# Mutating a minibinder against a DUF1380 protein

The starting design is an 80-residue minibinder, modelled against a DUF1380 domain-containing protein from Enterobacterales.

Target: MYGTVSQLCNRLKAQFEGDQKITLIIWRKEDVMRVMGEEHVTGETATEIICDLATWDRDAQHEAGVGAETLRVLADNICYAAERHNRLVTLSACDVEILLQAAERLPEAGPEGEASAVREALMRIHLAINE

Starting design: MSFFRRFRLSPEELEVLRRASPLVRSRNPDSMSRSELLELIEDIVFGIVGGLDAATADRLANLLYRNEVENGYRGRRRRR

Folding the sequences together gives this model.
Amino acid sequence: MYGTVSQLCNRLKAQFEGDQKITLIIWRKEDVMRVMGEEHVTGETATEIICDLATWDRDAQHEAGVGAETLRVLADNICYAAERHNRLVTLSACDVEILLQAAERLPEAGPEGEASAVREALMRIHLAINE
Amino acid sequence: MSFFRRFRLSPEELEVLRRASPLVRSRNPDSMSRSELLELIEDIVFGIVGGLDAATADRLANLLYRNEVENGYRGRRRRR
């Protein structure tokens, strides 16, 4: 479970009987930064770690536990995904033009947020080709 | 390919995921942080399941989030 204190309280009440005894292990971004060291993790990455931890398989969590090594693995996965997303790719202008023409023939699809992102990417491609 | 096949899910649970997945994707997950994506997924799944079955909704939201981040989610592009 991930959310505000109010959201989490509501979810606990919805999932458990009021007299059921449970224990909670709480992670805030500050706790992640303390365990890993503030020099090794940003606040943004610490928040992303909490999100991945909150959705982590419960059986694996019970088997391995959550310590500095687990947090490092989550951080590495997050940073690797970001690096892959932001990596530069070099293509011939000819191939880019073919793909651009195909992309522009597709009808506008999906919600406005997706359409806006596609338009921005197309604009960046057009600028790069015409420099 | 069905990420969900490796989990024991009821037909009702699979139907929730079938309804939720297109709604999540229509919001352009790659434009979101992981926190924003998880909150969106929770809102959508809880809306479909309803509050009376909160444990099921929470589990399905977690599975859908994991599917997104493990199978094609690229995250918000960072500028500078």

From the binder's third helix, Arg34 and Glu42 form salt bridges with target Asp52 and Arg11, while Ser35 and Leu38 meet target Tyr2. The fourth helix lies against target Ala14, Gln15 and Thr55, and the arginine-rich tail reaches target Glu48 and His85.

All structures, and all verdicts on binding, are computed rather than measured. Mutations are always in the binder, and each variant is compared with the parent sequence, the best design so far.

## Glu42→Lys/Asp58→Asn/Arg66→Tyr

Q: Glu42 pairs with target Arg11, Asp58 grazes target Met1, Arg11 and Gln15, and Arg66 rests on target Thr55. Is this variant predicted to bind worse?

A: Yes, far worse, and the parent stays. No reliable complex emerges. Lysine may repel target Arg11, though the mutations cannot be judged separately.

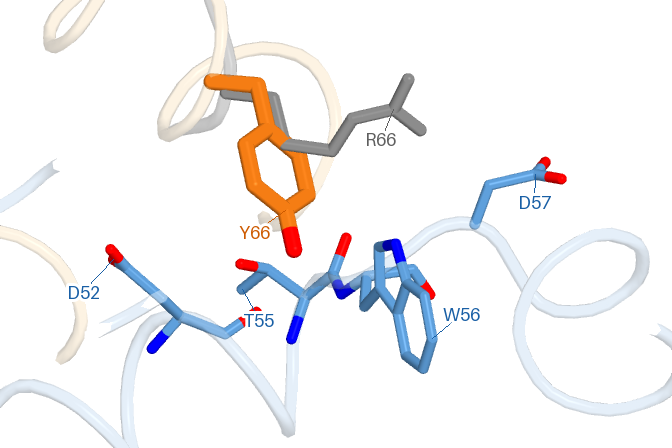
Arg66→Tyr, overlaid on the parent's pose, near target Asp52, Thr55 and Trp56, with the old side chain gray, the new one orange and target residues blue. In every panel, a dashed line is a polar contact in that particular model; a bond that most other predictions lack is treated as absent in the text.

## Glu42→Gln/Gly51→Tyr/Asn62→Ser

Q: Glu42 pairs with target Arg11, Gly51 has no stable contact, and Asn62 meets target Thr55. Would these mutations leave predicted binding unaffected?

A: No, predicted binding rises, and this becomes the parent sequence. Gln42 hydrogen-bonds to target Arg11 and the backbone of target Tyr2, Tyr51 reaches target Ala14, and Ser62 keeps the old contact. An amide that both donates and accepts hydrogen bonds may suit this spot, but the credit is shared.

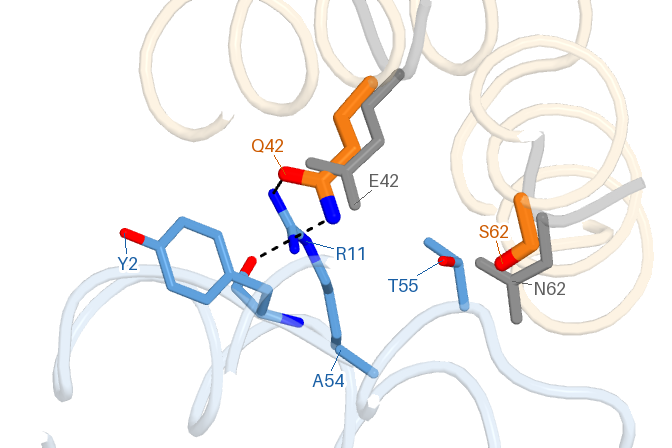
Glu42→Gln/Asn62→Ser with target Tyr2, Arg11, Ala54 and Thr55.

## Gly72→Ala

Q: Gly72, in the tail, brushes target His85. Does alanine favour or disfavour binding in the model?

A: It disfavours predicted binding and is dropped. The binder shifts, and its Arg74 leaves target His85. The tail may need glycine's backbone freedom here.

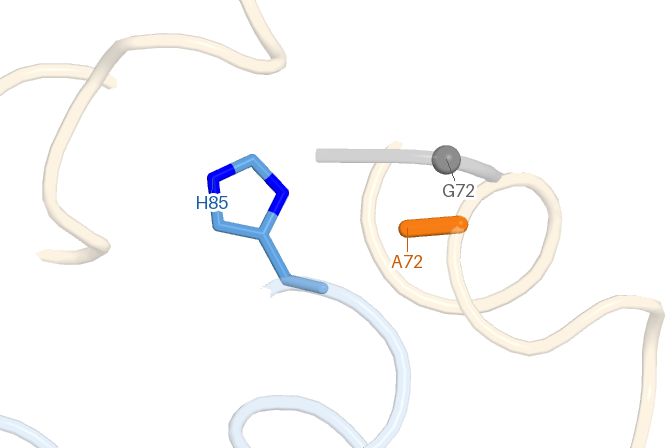
Gly72→Ala with target His85.

## Arg34→Leu/Leu38→Ile/Arg78→His

Q: Arg34 forms salt bridges with target Glu48 and Asp52 and touches target Ile78. Leu38 lies against target Tyr2, Cys51 and Thr55, and Arg78 skims target Glu44. Is the predicted effect on affinity positive, negative or null?

A: Strongly negative, so the parent stands. Leu34 retains only uncharged contact with target Glu48, Ile38 misses target Thr55, and His78 makes only glancing contacts. Removing positive charge from an acidic surface is a plausible cause.

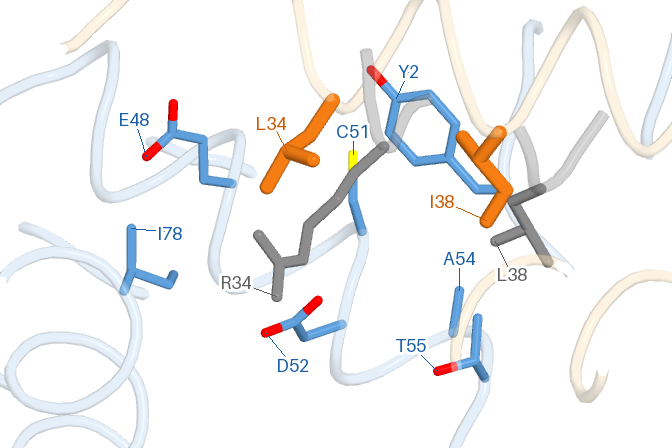
Arg34→Leu/Leu38→Ile with target Tyr2, Glu48, Cys51, Asp52 and Thr55.

## Arg66→Lys

Q: Arg66 rests on target Thr55. Would the lysine variant be preferred for engaging the target?

A: No, neither is predicted to bind better, and the parent is kept. The binder shifts, but Lys66 still meets target Thr55, suggesting that either long side chain serves.

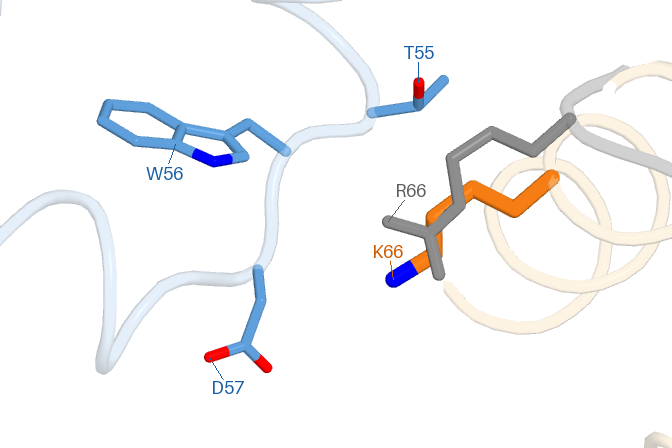
Arg66→Lys with target Thr55, Trp56 and Asp57.

## Asp58→Phe

Q: Asp58 lightly touches target Met1 and Gln15. Does phenylalanine undermine the parent's predicted binding?

A: Yes, it weakens predicted binding and is discarded. Phe58 settles against target Met1, but binder Gln42 loses its hydrogen bond to target Arg11, and binder Ala55 leaves target Gln15. A bulky nonpolar ring probably suits these polar surroundings poorly.

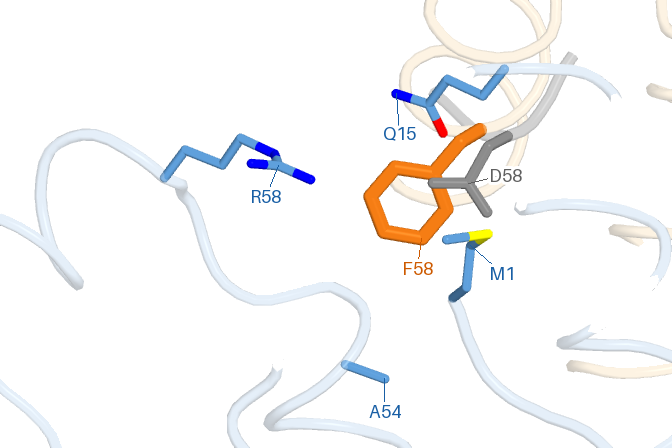
Asp58→Phe with target Met1, Gln15 and Arg58.

## Tyr65→His

Q: Tyr65 lies across target Cys51, Asp52 and Thr55, hydrogen-bonding to the aspartate. Is the histidine variant expected to bind worse?

A: Yes, far worse, and tyrosine stays. The model cannot place the binder with confidence. Histidine's smaller, more polar ring probably covers this patch inadequately.

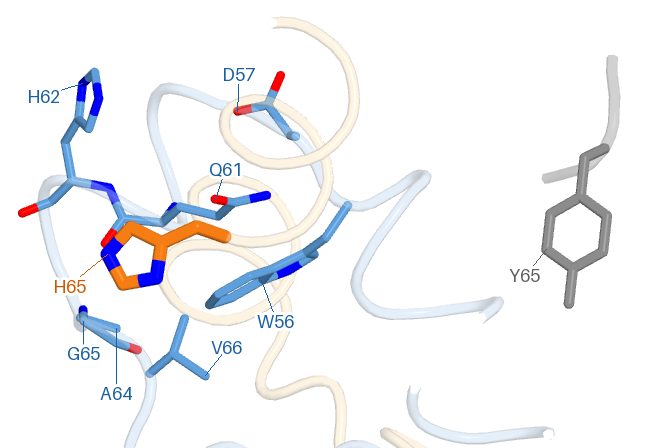
Tyr65→His, overlaid on the parent's pose, near target Trp56, Asp57, Gln61 and His62.

## Arg25→Tyr/Leu38→Met/Glu70→Tyr

Q: Arg25 grazes target Pro111 and Glu114, Leu38 contacts target Tyr2, Cys51 and Thr55, and Glu70 has no lasting partner. Is it true that predicted binding would be unaffected?

A: No, it drops sharply, and the parent remains. The binder shifts and Tyr70 hydrogen-bonds to target Asp52, but Met38 keeps only target Tyr2. Leucine's shape may matter, although neither of its replacements is tested alone.

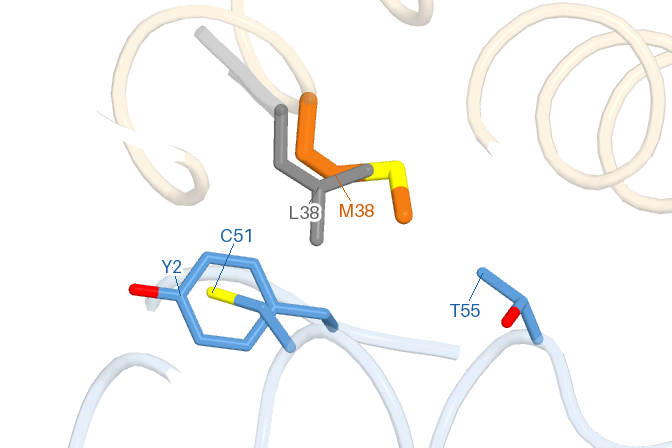
Leu38→Met with target Tyr2, Cys51 and Thr55.

## Tyr51→Met/Glu70→Asp/Arg80→Pro

Q: Tyr51 leans on target Ala14, while Glu70 and Arg80 have no regular contacts. Do these mutations favour or disfavour predicted binding?

A: They do neither and are not adopted. Met51 meets target Asn10 and Arg11 instead, and binder Arg66 gains a salt bridge with target Asp52. Position 51 seems to tolerate different large side chains.

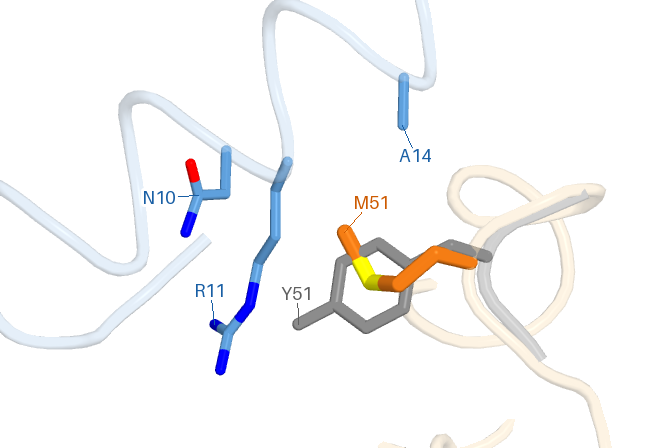
Tyr51→Met with target Asn10, Arg11 and Ala14.

## Arg25→Ile/Gln42→Leu/Arg74→Asp

Q: Arg25 skims target Pro111 and Glu114, Gln42 hydrogen-bonds to target Tyr2 and Arg11, and Arg74 touches target His85. Is the computed effect on affinity positive, negative or null?

A: Strongly negative, leaving the parent in place. The binder's placement becomes uncertain. Leucine's side chain cannot hydrogen-bond, and aspartate brings negative charge toward an acidic target, so either could contribute.

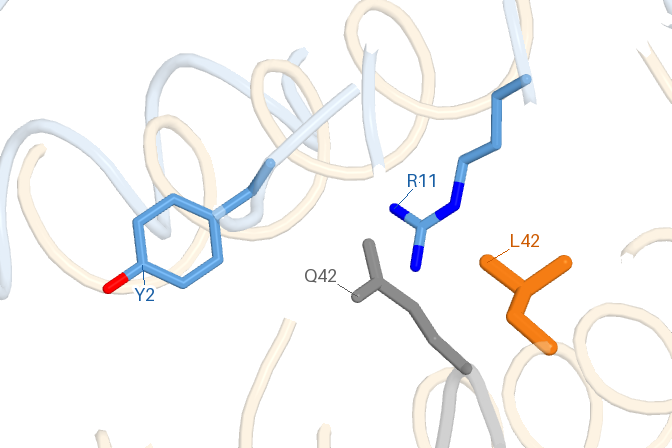
Gln42→Leu, overlaid on the parent's pose, near target Tyr2 and Arg11.

## Arg77→Pro

Q: Arg77, in the tail, only brushes target Glu44. Would the proline variant be preferred over the parent?

A: Yes, it is predicted to bind better and becomes the parent sequence. Pro77 makes no stable contact. Binder Arg66 gains a salt bridge with target Asp52, but that also appeared earlier without benefit. The contacts leave the gain unexplained; proline may stiffen the tail usefully.

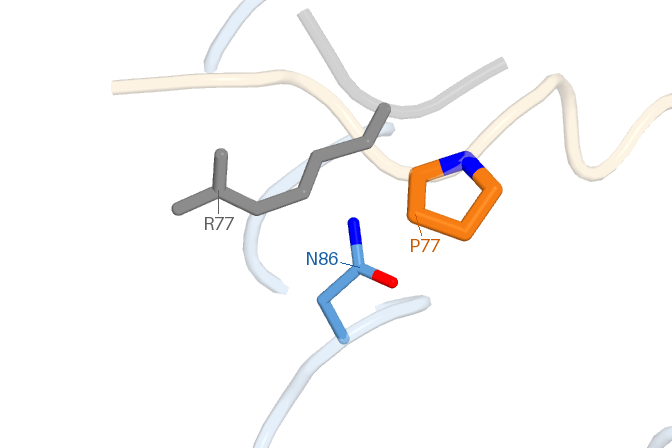
Arg77→Pro with target Asn86.

## Phe46→Trp/Arg66→Gln/Arg76→Pro

Q: Phe46 lies against target Arg11, Arg66 engages target Asp52 and Thr55, and Arg76 has no steady partner. Do these mutations undermine the parent's predicted binding?

A: No, they build on it, and all are carried forward. Trp46 stays against target Arg11, Gln66 trades the salt bridge for a hydrogen bond to target Thr55, and binder Asp58 pairs with target Arg58. Binder Gln42 now touches target Arg11 without hydrogen-bonding to it. Tryptophan's broad ring may suit the arginine, but no mutation is isolated.

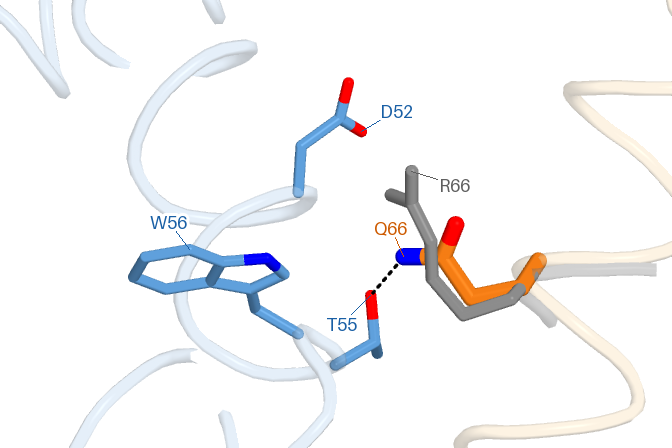
Arg66→Gln with target Asp52, Thr55 and Trp56.

## Ser35→Pro/Trp46→Leu/Asp58→Leu

Q: Ser35 hydrogen-bonds to target Tyr2, Trp46 covers target Arg11, and Asp58 engages target Arg58 and the backbone of target Met1. Is this variant predicted to bind worse?

A: Yes, far worse, so the parent is retained. Pro35 and Leu58 find new neighbours but lose the polar bonds, and Leu46 hardly reaches target Arg11. Extra nonpolar contact apparently cannot repay these losses, and proline may also strain the helix.

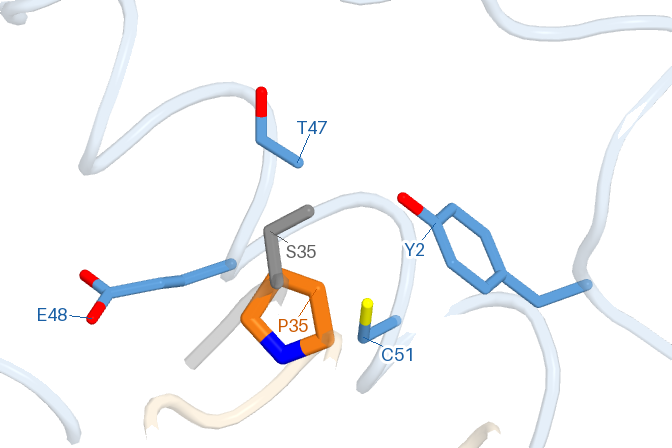
Ser35→Pro with target Tyr2, Thr47, Glu48 and Cys51.

## Ala54→Met

Q: Binder Ala54 sits against target Ala14 and Gln15. Would methionine leave predicted binding unaffected?

A: No, predicted binding falls, and alanine stays. Met54 touches target Arg11 and Ala14, while binder Gln42 and Tyr51 lose their respective contacts with those residues. The longer side chain probably crowds its neighbours.

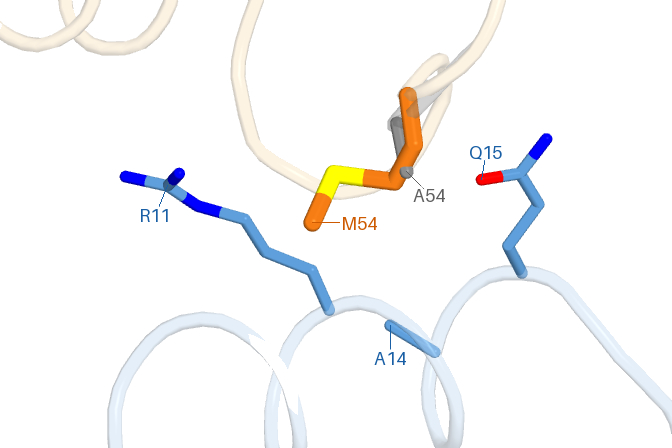
Ala54→Met with target Arg11, Ala14 and Gln15.

## Arg27→Asn/Trp46→Tyr/Gly75→Asn

Q: Trp46 rests on target Arg11, while Arg27 and Gly75 lack stable contacts. Does this combination favour or disfavour binding in the model?

A: It strongly disfavours predicted binding and is set aside. Tyr46 still meets target Arg11, but binder Arg78 loses its hydrogen bond to target Thr45 and its salt bridge with target Glu48. Replacing the glycine may redirect the tail, though the cause is uncertain.

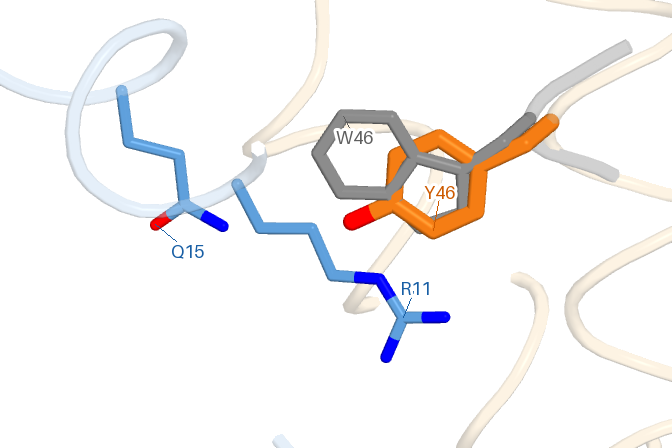
Trp46→Tyr with target Arg11 and Gln15.

## Arg27→Ala/Ala55→Trp/Tyr65→Phe

Q: Arg27 has no steady contact, Ala55 grazes target Gln15, and Tyr65 covers target Cys51 and Thr55 while hydrogen-bonding to target Asp52. Is the predicted effect on affinity positive, negative or null?

A: Essentially null, and the parent continues. Phe65 loses target Asp52 but keeps its other partners, while Trp55 reaches target Gln15, Phe16 and Arg58. The ring at 65 may matter more than its hydroxyl, or tryptophan may offset a loss.

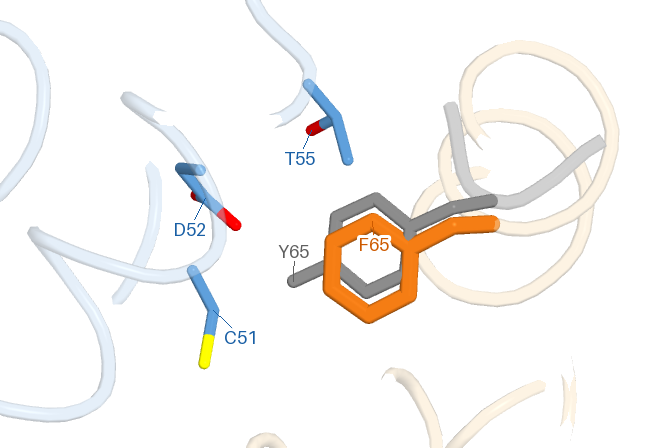
Tyr65→Phe with target Cys51, Asp52 and Thr55.

## Arg34→Glu/Arg74→His/Gly75→Phe

Q: Arg34 pairs with target Asp52 and touches target Glu48 and Ile78, Arg74 meets target His85, and Gly75 has no lasting contact. Would this variant be preferred for engaging the target?

A: No, the parent is predicted to bind far better and is kept. The variant yields no dependable complex. Glu34 would face acidic residues, making repulsion likely, though the tail mutations may contribute.

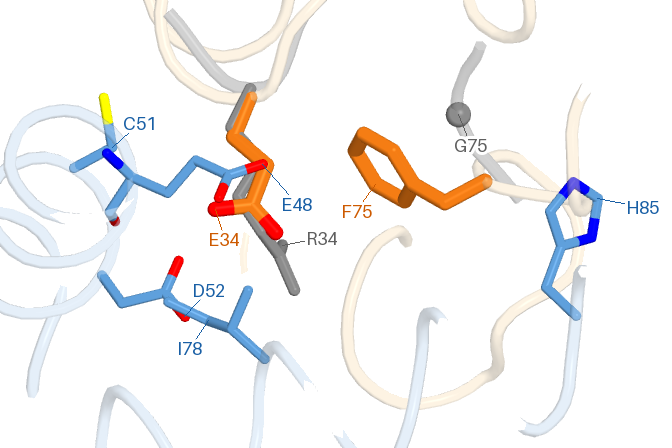
Arg34→Glu/Gly75→Phe, overlaid on the parent's pose, near target Glu48, Asp52, Ile78 and His85.

## Asp58→Glu

Q: Asp58 hydrogen-bonds to the backbone of target Met1 and pairs with target Arg58. Does glutamate undermine the parent's predicted binding?

A: No, it keeps pace, and the parent is unchanged. Glu58 preserves the backbone bond without the salt bridge, while binder Gln42 regains its hydrogen bond to target Arg11. Either acid appears to fit.

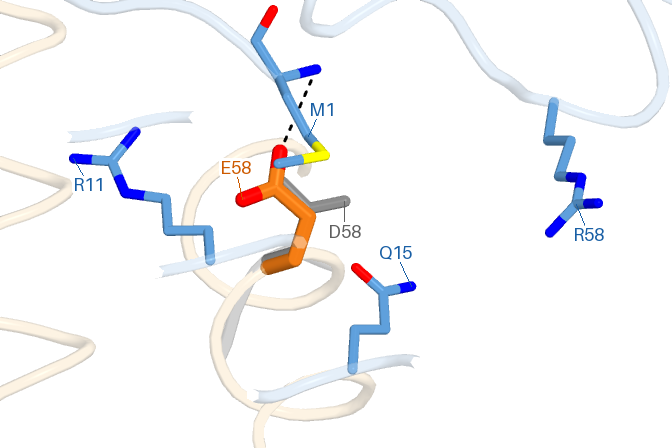
Asp58→Glu with target Met1, Arg11, Gln15 and Arg58.

## What this target wants from a binder

The best design carries Glu42→Gln/Phe46→Trp/Gly51→Tyr/Asn62→Ser/Arg66→Gln/Arg76→Pro/Arg77→Pro. It is predicted to bind far better than the start, with a confidently modelled interface.

Final design: MSFFRRFRLSPEELEVLRRASPLVRSRNPDSMSRSELLELIQDIVWGIVGYLDAATADRLASLLYQNEVENGYRGPPRRR

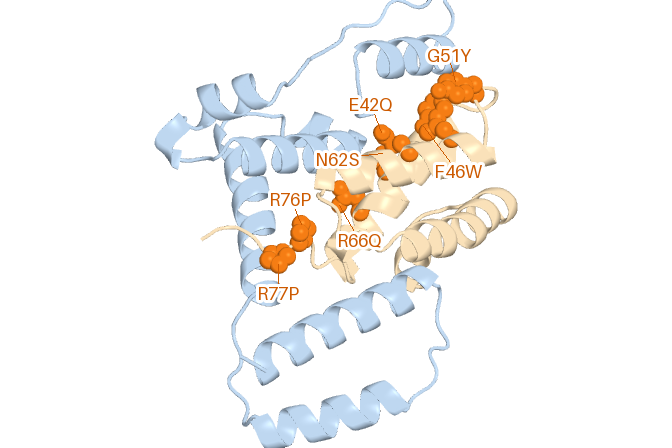
The final complex, with the target pale blue, the binder pale orange and side chains that differ from the start as orange spheres.

On the binder's third helix, the predictions favour Arg34 facing target Glu48 and Asp52, with Ser35 and Leu38 against target Tyr2. Polar Gln42 and aromatic Trp46 flank target Arg11. These preferences all come from combined mutations, so each is tentative.

On the fourth helix, they favour a small residue at 54 beside target Ala14, an acid at 58 near target Met1, and tyrosine, or possibly phenylalanine, at 65 over target Cys51 and Thr55. Binder Ser62 and Gln66 also meet that threonine. In the tail, they favour Gly72, Pro77 and perhaps Gly75, with Arg74 and Arg78 reaching target His85 and Glu48.

The predictions argue against histidine at binder position 65, methionine at 54, nonpolar bulk at 58 and, less directly, losing the positive charge at 34 or placing lysine or leucine at 42. New contacts alone are a poor guide, since several variants gain them while predicted binding falls.